# Mutating a nanobody against ribosomal protein bS6

The target is small ribosomal subunit protein bS6 from Gammaproteobacteria.

Target sequence: MKHYEIVFLVHPDRKNQLATMIQNYKKIIESDGGQIHRLEDWGKRQLAYLINKVHKANYSLMNIECTKDALNKLTTSFRFNDAIIRYLIIKVNEPITAMSSILNKEQDLKKLPKINKYENKN

Starting nanobody (the binder), numbered sequentially along its chain: QVQLQESGGGLVQAGGSLKLSCTASGLTFSKYSMGWFRQIARKKREFVASIAPGGSYTNYLDSVKGRFIISRDDAKNTLYLQMNSLKPEDTAVYYCAANSFWTTTNLEELADYWGQGTQVTVSS

This is the structural model for those sequences.
Amino acid sequence: MKHYEIVFLVHPDRKNQLATMIQNYKKIIESDGGQIHRLEDWGKRQLAYLINKVHKANYSLMNIECTKDALNKLTTSFRFNDAIIRYLIIKVNEPITAMSSILNKEQDLKKLPKINKYENKN
Amino acid sequence: QVQLQESGGGLVQAGGSLKLSCTASGLTFSKYSMGWFRQIARKKREFVASIAPGGSYTNYLDSVKGRFIISRDDAKNTLYLQMNSLKPEDTAVYYCAANSFWTTTNLEELADYWGQGTQVTVSS
């Protein structure tokens, strides 16, 4: 299994779907013996530029350990969900279970919608 | 077998204090995020407070912030909730919960284990 850090951005008008999304993602990850190591809801935050005609999105950070097959299913779920504006997946070398400081990480958050992020098909 | 057992509930007058405890067994307590939820009869469980593994970060429901203090003692496998300046609206069954990972998400569906609950009643 491999470790990943994922940021996904949810349309500000679709935050009520977040609980269902996370239950689905947890099921996908755990189905092949993976696990979530960290899940943070950073709330609604300003985007650096317009994405899908919105200025804000709900930011979620997730650190996971999963199989390649589980990652593919997770990515497919992101792509088919029109509530997901953007997502970024970075492979990391080890589990990250320590809390990120929201204050210490806010500058990095403003950089998340950059050139290396995966685009929602919409 | 994992068990979470709450204690310290009871009847208290408004403005009073209680300290809840939750003793855990059958898990590596220090690796778990721990939290308190409460339930008023026939309503959804409501997030109250959570504490990360190692105690490095805490989170609180806005209405209890400044009055409630969550803490943990990993050597005793025990989670605490100090409840001060209690109000009648704090009356509920309080549940201890454990997640295998750190989360700021207040979703009860993510908890891996739950305690049986302890009643807190705040009279006016």
């Amino acid at each position: 299994m491999k470790h990943y850090e994922i940021v996904f951005l949810v349309h500000p008008d679709r935050k009520n779907q977040l609980a269902t999304m996370i239950q689905n993602y947890k099921k996908i990850i755990e189905s092949d013996g993976g696990q979530i190591h960290r899940l943070e809801d950073w709330g609604k935050r300003q985007l650096a530029y317009l994405i899908n005609k919105v200025h804000k999105a709900n930011y979620s950070l997730m650190n996971i350990e999963c199989t390649k097959d589980a990652l593919n299913k997770l990515t497919t779920s992101f792509r088919f969900n029109d509530a997901i504006i953007r997502y970024l997946i970075i492979k990391v070398n080890e589990p990250i279970t320590a809390m990120s400081s929201i204050l210490n990480k806010e500058q990095d958050l403003k950089k998340l919608p950059k050139i290396n992020k995966y685009e929602n098909k919409n | 077998q994992v068990q979470l057992q709450e204690s310290g509930g009871g009847l208290v007058q408004a403005g009073g204090s209680l300290k809840l405890s939750c003793t855990a067994s059958g898990l590596t307590f220090s690796k778990y995020s721990m939290g308190w939820f409460r339930q008023i009869a026939r309503k959804k469980r409501e997030f109250v407070a959570s504490i990360a593994p190692g105690g490095s970060y805490t989170n609180y429901l806005d209405s209890v912030k400044g009055r409630f203090i969550i803490s943990r003692d990993d050597a005793k496998n025990t989670l605490y909730l100090q409840m001060n300046s209690l109000k009648p609206e704090d009356t509920a069954v309080y549940y201890c919960a454990a997640n295998s990972f750190w989360t700021t998400t207040n979703l009860e569906e993510l908890a891996d284990y739950w305690g049986q609950g302890t009643q807190v009643t705040v009279s006016s």

Every structure and binding outcome described here is a computational prediction, not a measurement.

1. Following T104S and L107M, both in the binder's CDR3, the predicted complex is about equally stable. Serine keeps the hydrogen bonds that T104 makes to the backbone of target L39 and D41 but, lacking a methyl group, loses the packing on target E40. The longer methionine reaches beyond target A19 to L18 and I22. Loss and gain may cancel, and the starting design remains the running best.

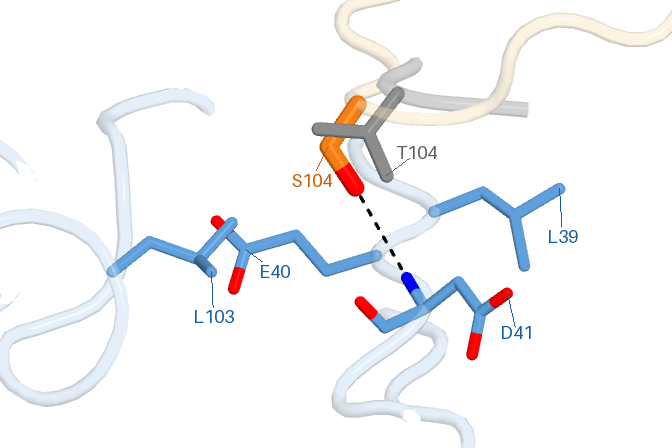
T104S beside target L39, E40 and D41, with the old side chain gray, the new one orange and the target's residues blue. Here and below, any dashes link polar atoms that lie close in one sampled model; a bond that most other predictions lack is treated as absent in the text.

2. For the W102V, L107K mutant, predicted affinity declines. The binder's W102 lies against target R38, E40 and M99 and hydrogen-bonds to E40 and the L39 backbone. Valine probably covers too little of this surface, while lysine brings a charge beside nonpolar target A19. The mutant has no reliable pose, so both explanations are inferences, and neither mutation is kept.

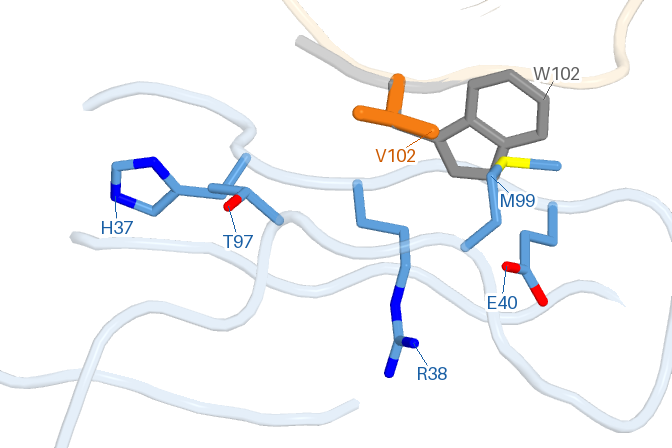
W102V with target R38, E40 and M99.

3. The modelled affinity of the W102K, L107Y mutant is lower than that of the running best. Lysine could in principle pair with target E40, but it also faces positive R38 and lacks tryptophan's flat surface. Tyrosine adds bulk against target A19. No dependable placement emerges to distinguish these effects, and both mutations are dropped.

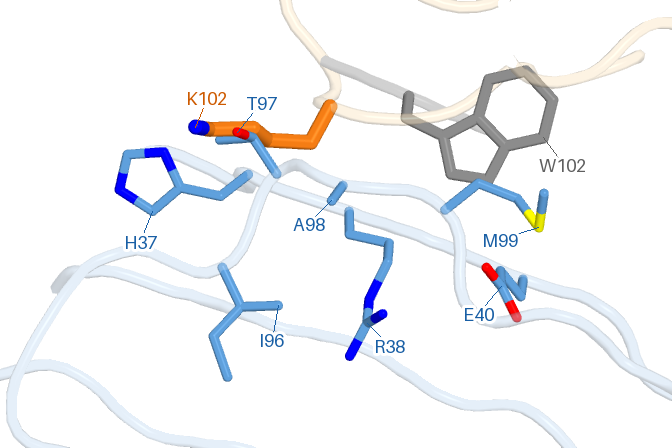
W102K laid onto the earlier pose, near target R38, E40 and M99.

4. Following T104R and L107W, the computed complex is less stable, and its geometry is uncertain. The binder's T104 sits close enough to target L39 and D41 to bond with their backbone, which may leave little room for arginine. Tryptophan may likewise crowd target A19. The starting design stands.

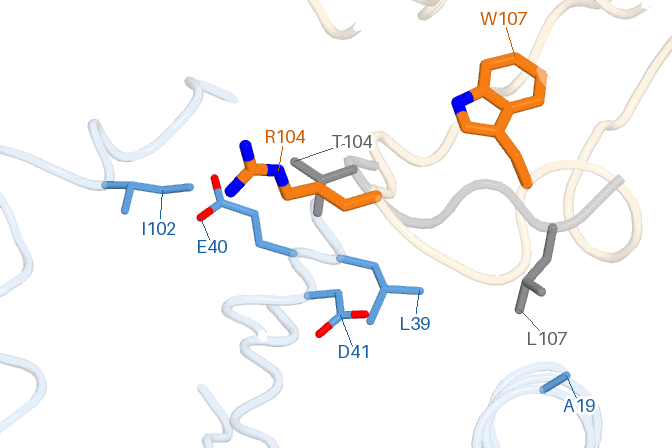
T104R and L107W laid onto the earlier pose, near target A19, L39 and D41.

5. For the P53S, W102F mutant, predicted affinity improves. Phenylalanine gives up tryptophan's hydrogen bond to target E40 but retains the packing on R38, E40 and M99 and adds T97. Its backbone now pairs with target H37 as well as L39, suggesting that the smaller ring lets CDR3 settle along the target's strand. Elsewhere, binder D112 comes near the like-charged target E30. Position 53, in CDR2, makes no lasting contact before or after, though it could act indirectly. This mutant becomes the running best.

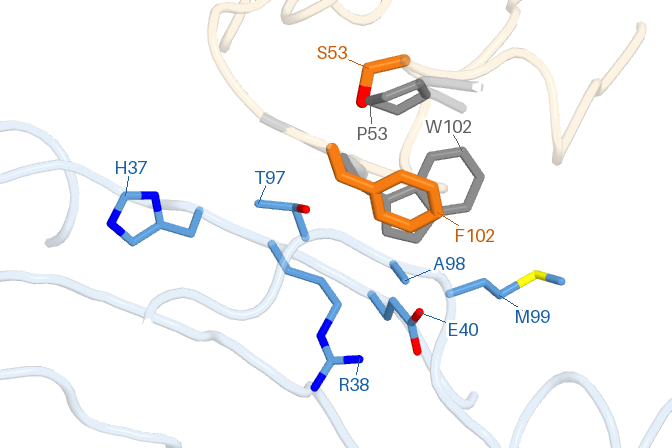
W102F and P53S, with target H37, R38, E40, T97 and M99.

6. The F101W, F102P, T105V mutant has a far lower predicted affinity than the running best, with no trustworthy pose. Proline removes both the ring and the backbone NH at a position that pairs with the target's strand. Tryptophan enlarges a side chain resting on target I36, H37 and L39, and valine removes a hydroxyl beside L39. Proline is a plausible culprit, but all three are discarded together.

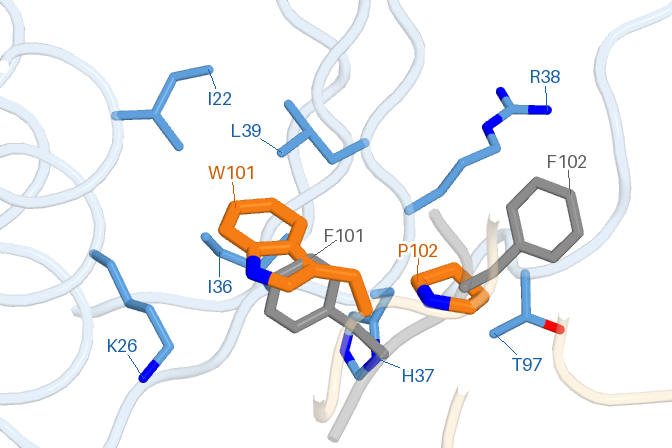
F102P and F101W laid onto the earlier pose, near target I36, H37, R38 and L39.

7. Following S100D, F102Y and T103S, the modelled complex is much less stable and cannot be placed reliably. Binder S100 has no steady contact, but aspartate adds a charge next to the interface residues. Tyrosine adds a hydroxyl to a well-packed ring. Serine could keep T103's hydrogen bond to the target L39 backbone, yet offers less surface to pack on that leucine. None is retained.

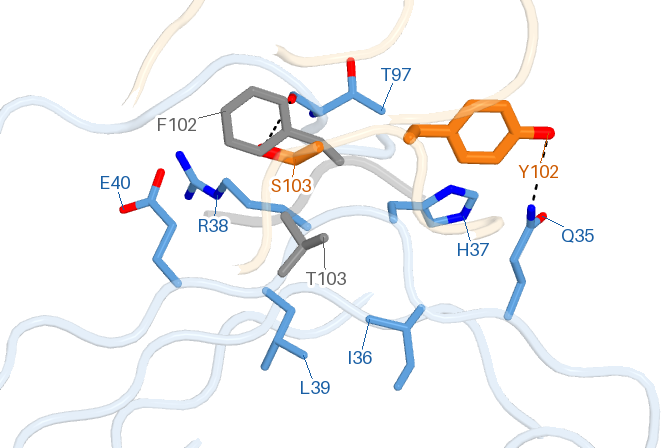
F102Y and T103S with target H37, R38, L39 and E40.

8. For the Y57G, F101T mutant, computed affinity falls sharply. Two aromatic side chains disappear: Y57, in CDR2, from target M99, and F101 from target I36, H37 and L39. Glycine and threonine are probably too small to cover these largely nonpolar surfaces, although no clear pose is available to confirm it. The running best keeps both rings.

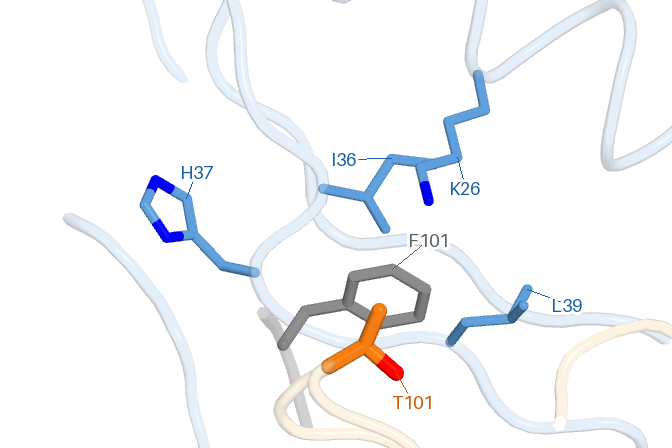
F101T with target I36, H37 and L39.

9. Compared with the running best, the F101L, T104P, D112L mutant is expected to bind far more weakly. Leucine at 101 stays hydrophobic but loses the ring. Proline may disrupt the backbone pairing of binder 104 with target L39, and leucine at 112 cannot form aspartate's salt bridge to target K26. With the pose unresolved, blame cannot be divided, and all are rejected.

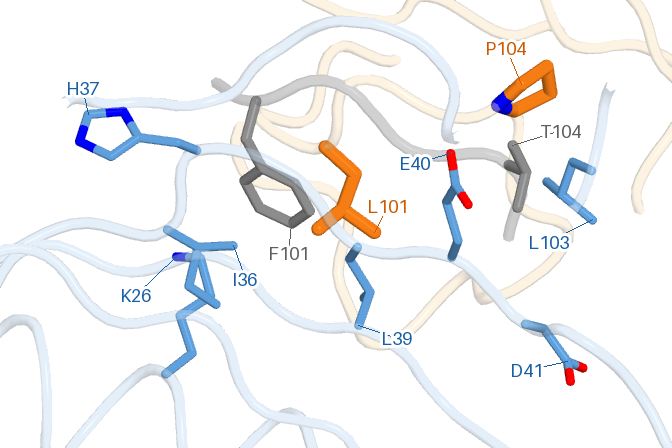
F101L and T104P laid onto the earlier pose, near target I36, H37, L39 and D41.

10. Following S56D, F102W and T103I, the predicted complex is far less stable and has no settled pose. Tryptophan at 102 is accommodated in the starting design, so suspicion falls more on its companions. Isoleucine lacks the hydroxyl with which T103 probably bonds to the target L39 backbone, and aspartate puts a charge where S56 grazes target M99. The running best is unchanged.

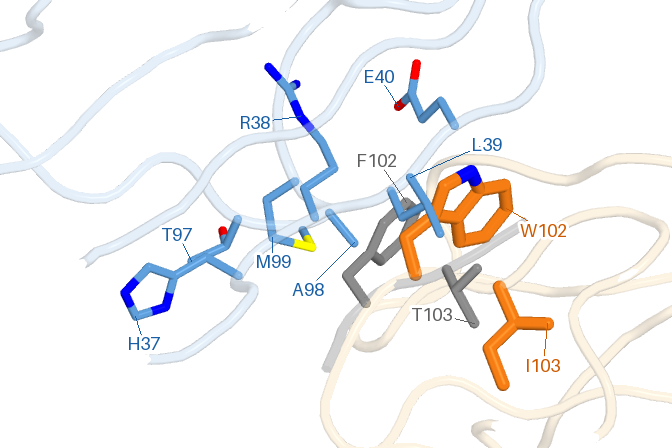
F102W and T103I with target R38, L39, E40 and M99.

11. For the F102Y, L107T, D112Y mutant, modelled affinity drops steeply. Tyrosine at 112 forfeits the charge pairing with target K26, threonine offers target A19 less nonpolar surface than leucine does, and the ring at 102 gains a hydroxyl. Any of these might contribute, but no convincing pose is found and none is carried forward.

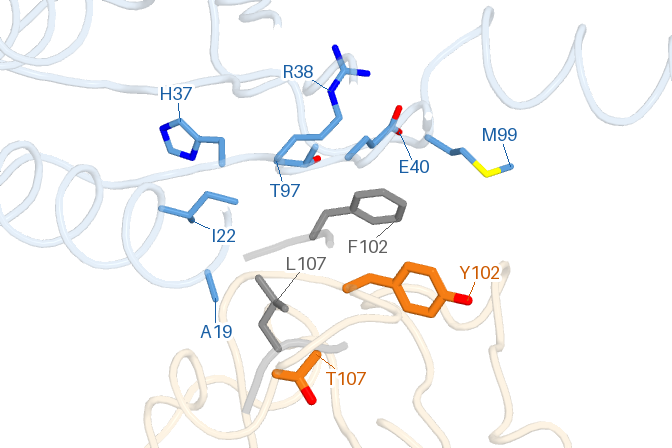
F102Y and L107T laid onto the earlier pose, near target A19, R38, E40 and M99.

12. The predicted affinity of the F101V, L110V mutant is far below that of the running best. Valine replaces the ring lying on target I36, H37 and L39, and also shortens the side chain touching I22 on the target's helix. The new contacts are uncertain. Since every mutant so far that lacks F101 fares badly, that loss may be enough to explain the result. The pair is set aside.

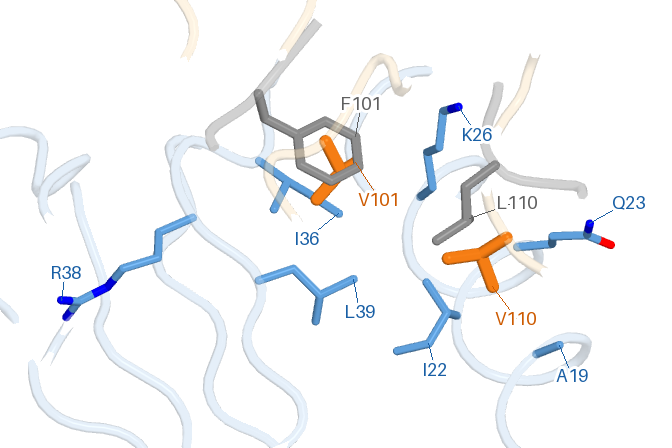
F101V and L110V with target I22, K26, I36 and L39.

13. Following Y57R and L110F, the computed complex is much less stable, with no well-defined arrangement. Arginine puts a flexible, charged chain where an aromatic ring meets target M99. Phenylalanine may be too large for the space beside target I22. Neither mutation is tested alone, and neither is adopted.

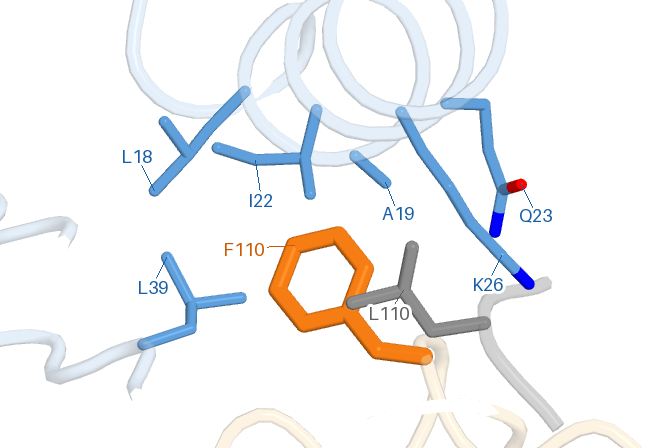
L110F with target A19, I22, Q23 and K26.

14. For the T103G, E109Q, L110I mutant, predicted affinity declines greatly, and the pose is in doubt. Glycine removes the side chain that packs on target L39 and may loosen CDR3. The other changes are milder: glutamine neutralizes a residue touching target A19, and isoleucine reshapes the one against target I22. Glycine seems the likeliest cause, and the running best stays.

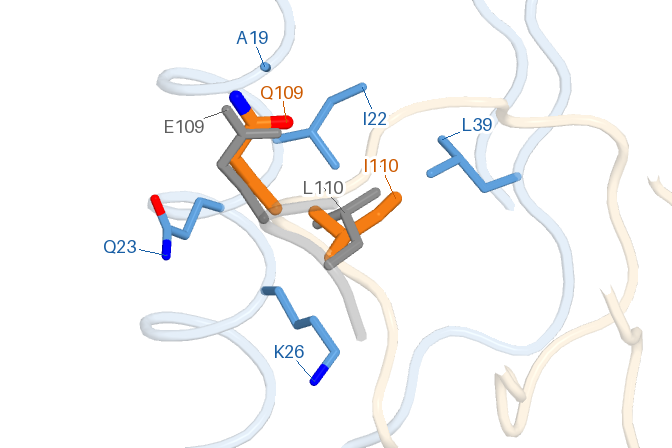
L110I and E109Q with target A19, I22 and Q23.

15. The F101S, T104H mutant is expected to bind far less tightly than the running best. Small, polar serine is a poor match for target I36 and L39, while histidine may crowd the backbone hydrogen bonds to target L39 and D41. These remain inferences, as no secure pose is obtained, and both mutations are abandoned.

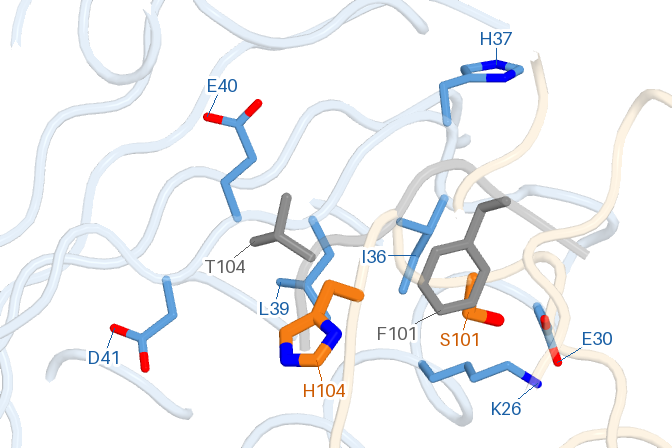
T104H and F101S laid onto the earlier pose, near target I36, H37, L39 and D41.

16. Following S100P, F102Y and T103S, the modelled complex is far less stable and again lacks a credible pose. Proline could restrict the loop just before it meets target H37 and L39. However, the other two mutations also appear in mutant 7, so the shared pair may be responsible for both results. Nothing is carried forward.

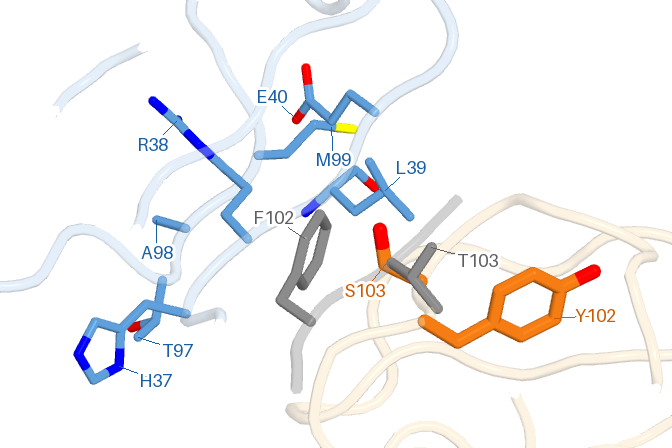
F102Y and T103S laid onto the earlier pose, near target H37, R38, L39 and E40.

17. For the Y57W, N99Y, L110V mutant, predicted affinity improves greatly. The larger ring at 57 keeps the contact with target M99 and extends to target L103. Valine at 110 touches target Q23 and K26 as well as I22, and binder L107 now reaches I22 too, suggesting that a shorter side chain lets the loop approach the helix. This also makes F101V the likelier problem in mutant 12. Binder position 99 has no steady contact as either residue, so contacts do not explain any part it plays. All three mutations enter the new running best and share the credit.

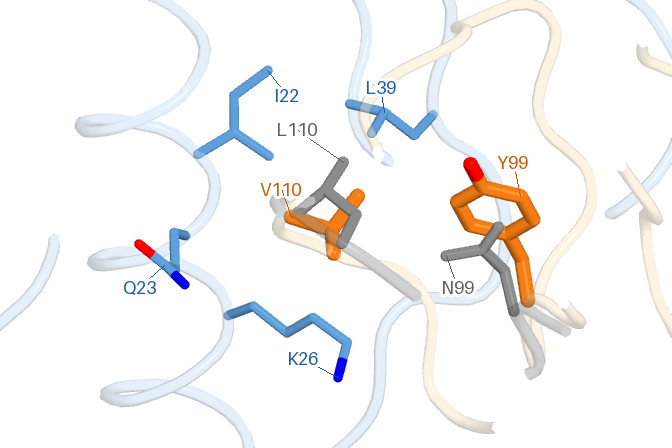
L110V and N99Y, with target I22, Q23 and K26.

18. The computed affinity of the F102Y, D112S mutant is far lower than that of the running best. Tyrosine preserves phenylalanine's contacts, adds target A98 and hydrogen-bonds to target E40. Serine, however, merely brushes target K26, and binder W57 loses its packing on target M99. The lost salt bridge plausibly outweighs the relief from repulsion with target E30, though tyrosine may also disturb the fit. Neither mutation is kept.

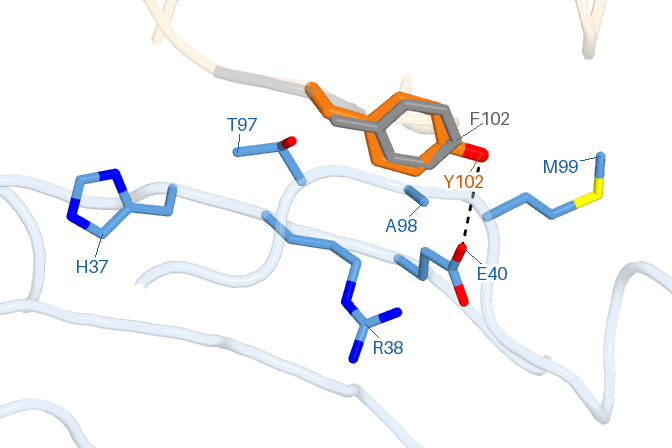
F102Y with target H37, R38, E40, A98 and M99.

The best design overall is mutant 17, which carries P53S, Y57W, N99Y, W102F and L110V. It is predicted to bind far better than the starting design, and its interface is modelled with confidence.

Final sequence: QVQLQESGGGLVQAGGSLKLSCTASGLTFSKYSMGWFRQIARKKREFVASIASGGSWTNYLDSVKGRFIISRDDAKNTLYLQMNSLKPEDTAVYYCAAYSFFTTTNLEEVADYWGQGTQVTVSS

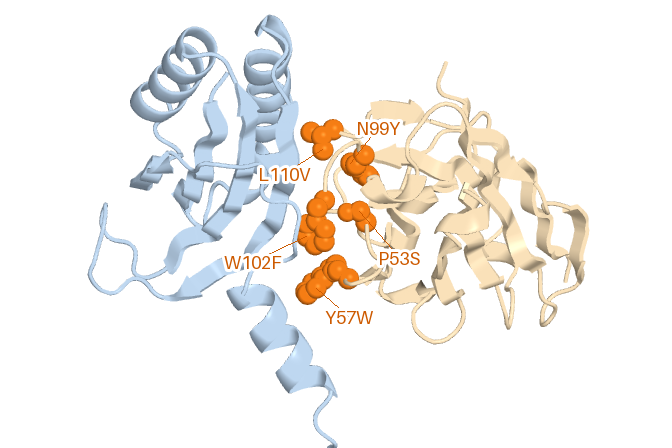
The whole final complex, with the target pale blue, the binder pale orange and the side chains that differ from the start as orange spheres.

For this target, the predictions favor a CDR3 that runs along the strand from I36 to D41, with binder positions 102 to 104 hydrogen-bonding to its backbone. They favor phenylalanine at 101, against target I36, H37 and L39, and at 102, against target R38, E40, T97 and M99. Small hydroxyl-bearing side chains suit the next positions: threonine at 103, and threonine or serine at 104.

On either side of this core, the models prefer a large aromatic residue at binder 57 to cover target M99 and L103, and aliphatic residues against the helix bearing target A19 and I22: leucine or methionine at binder 107 and compact valine at 110. Aspartate at binder 112 supplies the salt bridge to target K26.

The predictions discourage replacing F101, losing the ring at 57 or 102, putting proline or glycine in the strand-pairing segment, adding bulk at 104 or 107, and removing the charge at 112. Because every mutant combines several mutations, these preferences are firmer as a pattern than for any single position.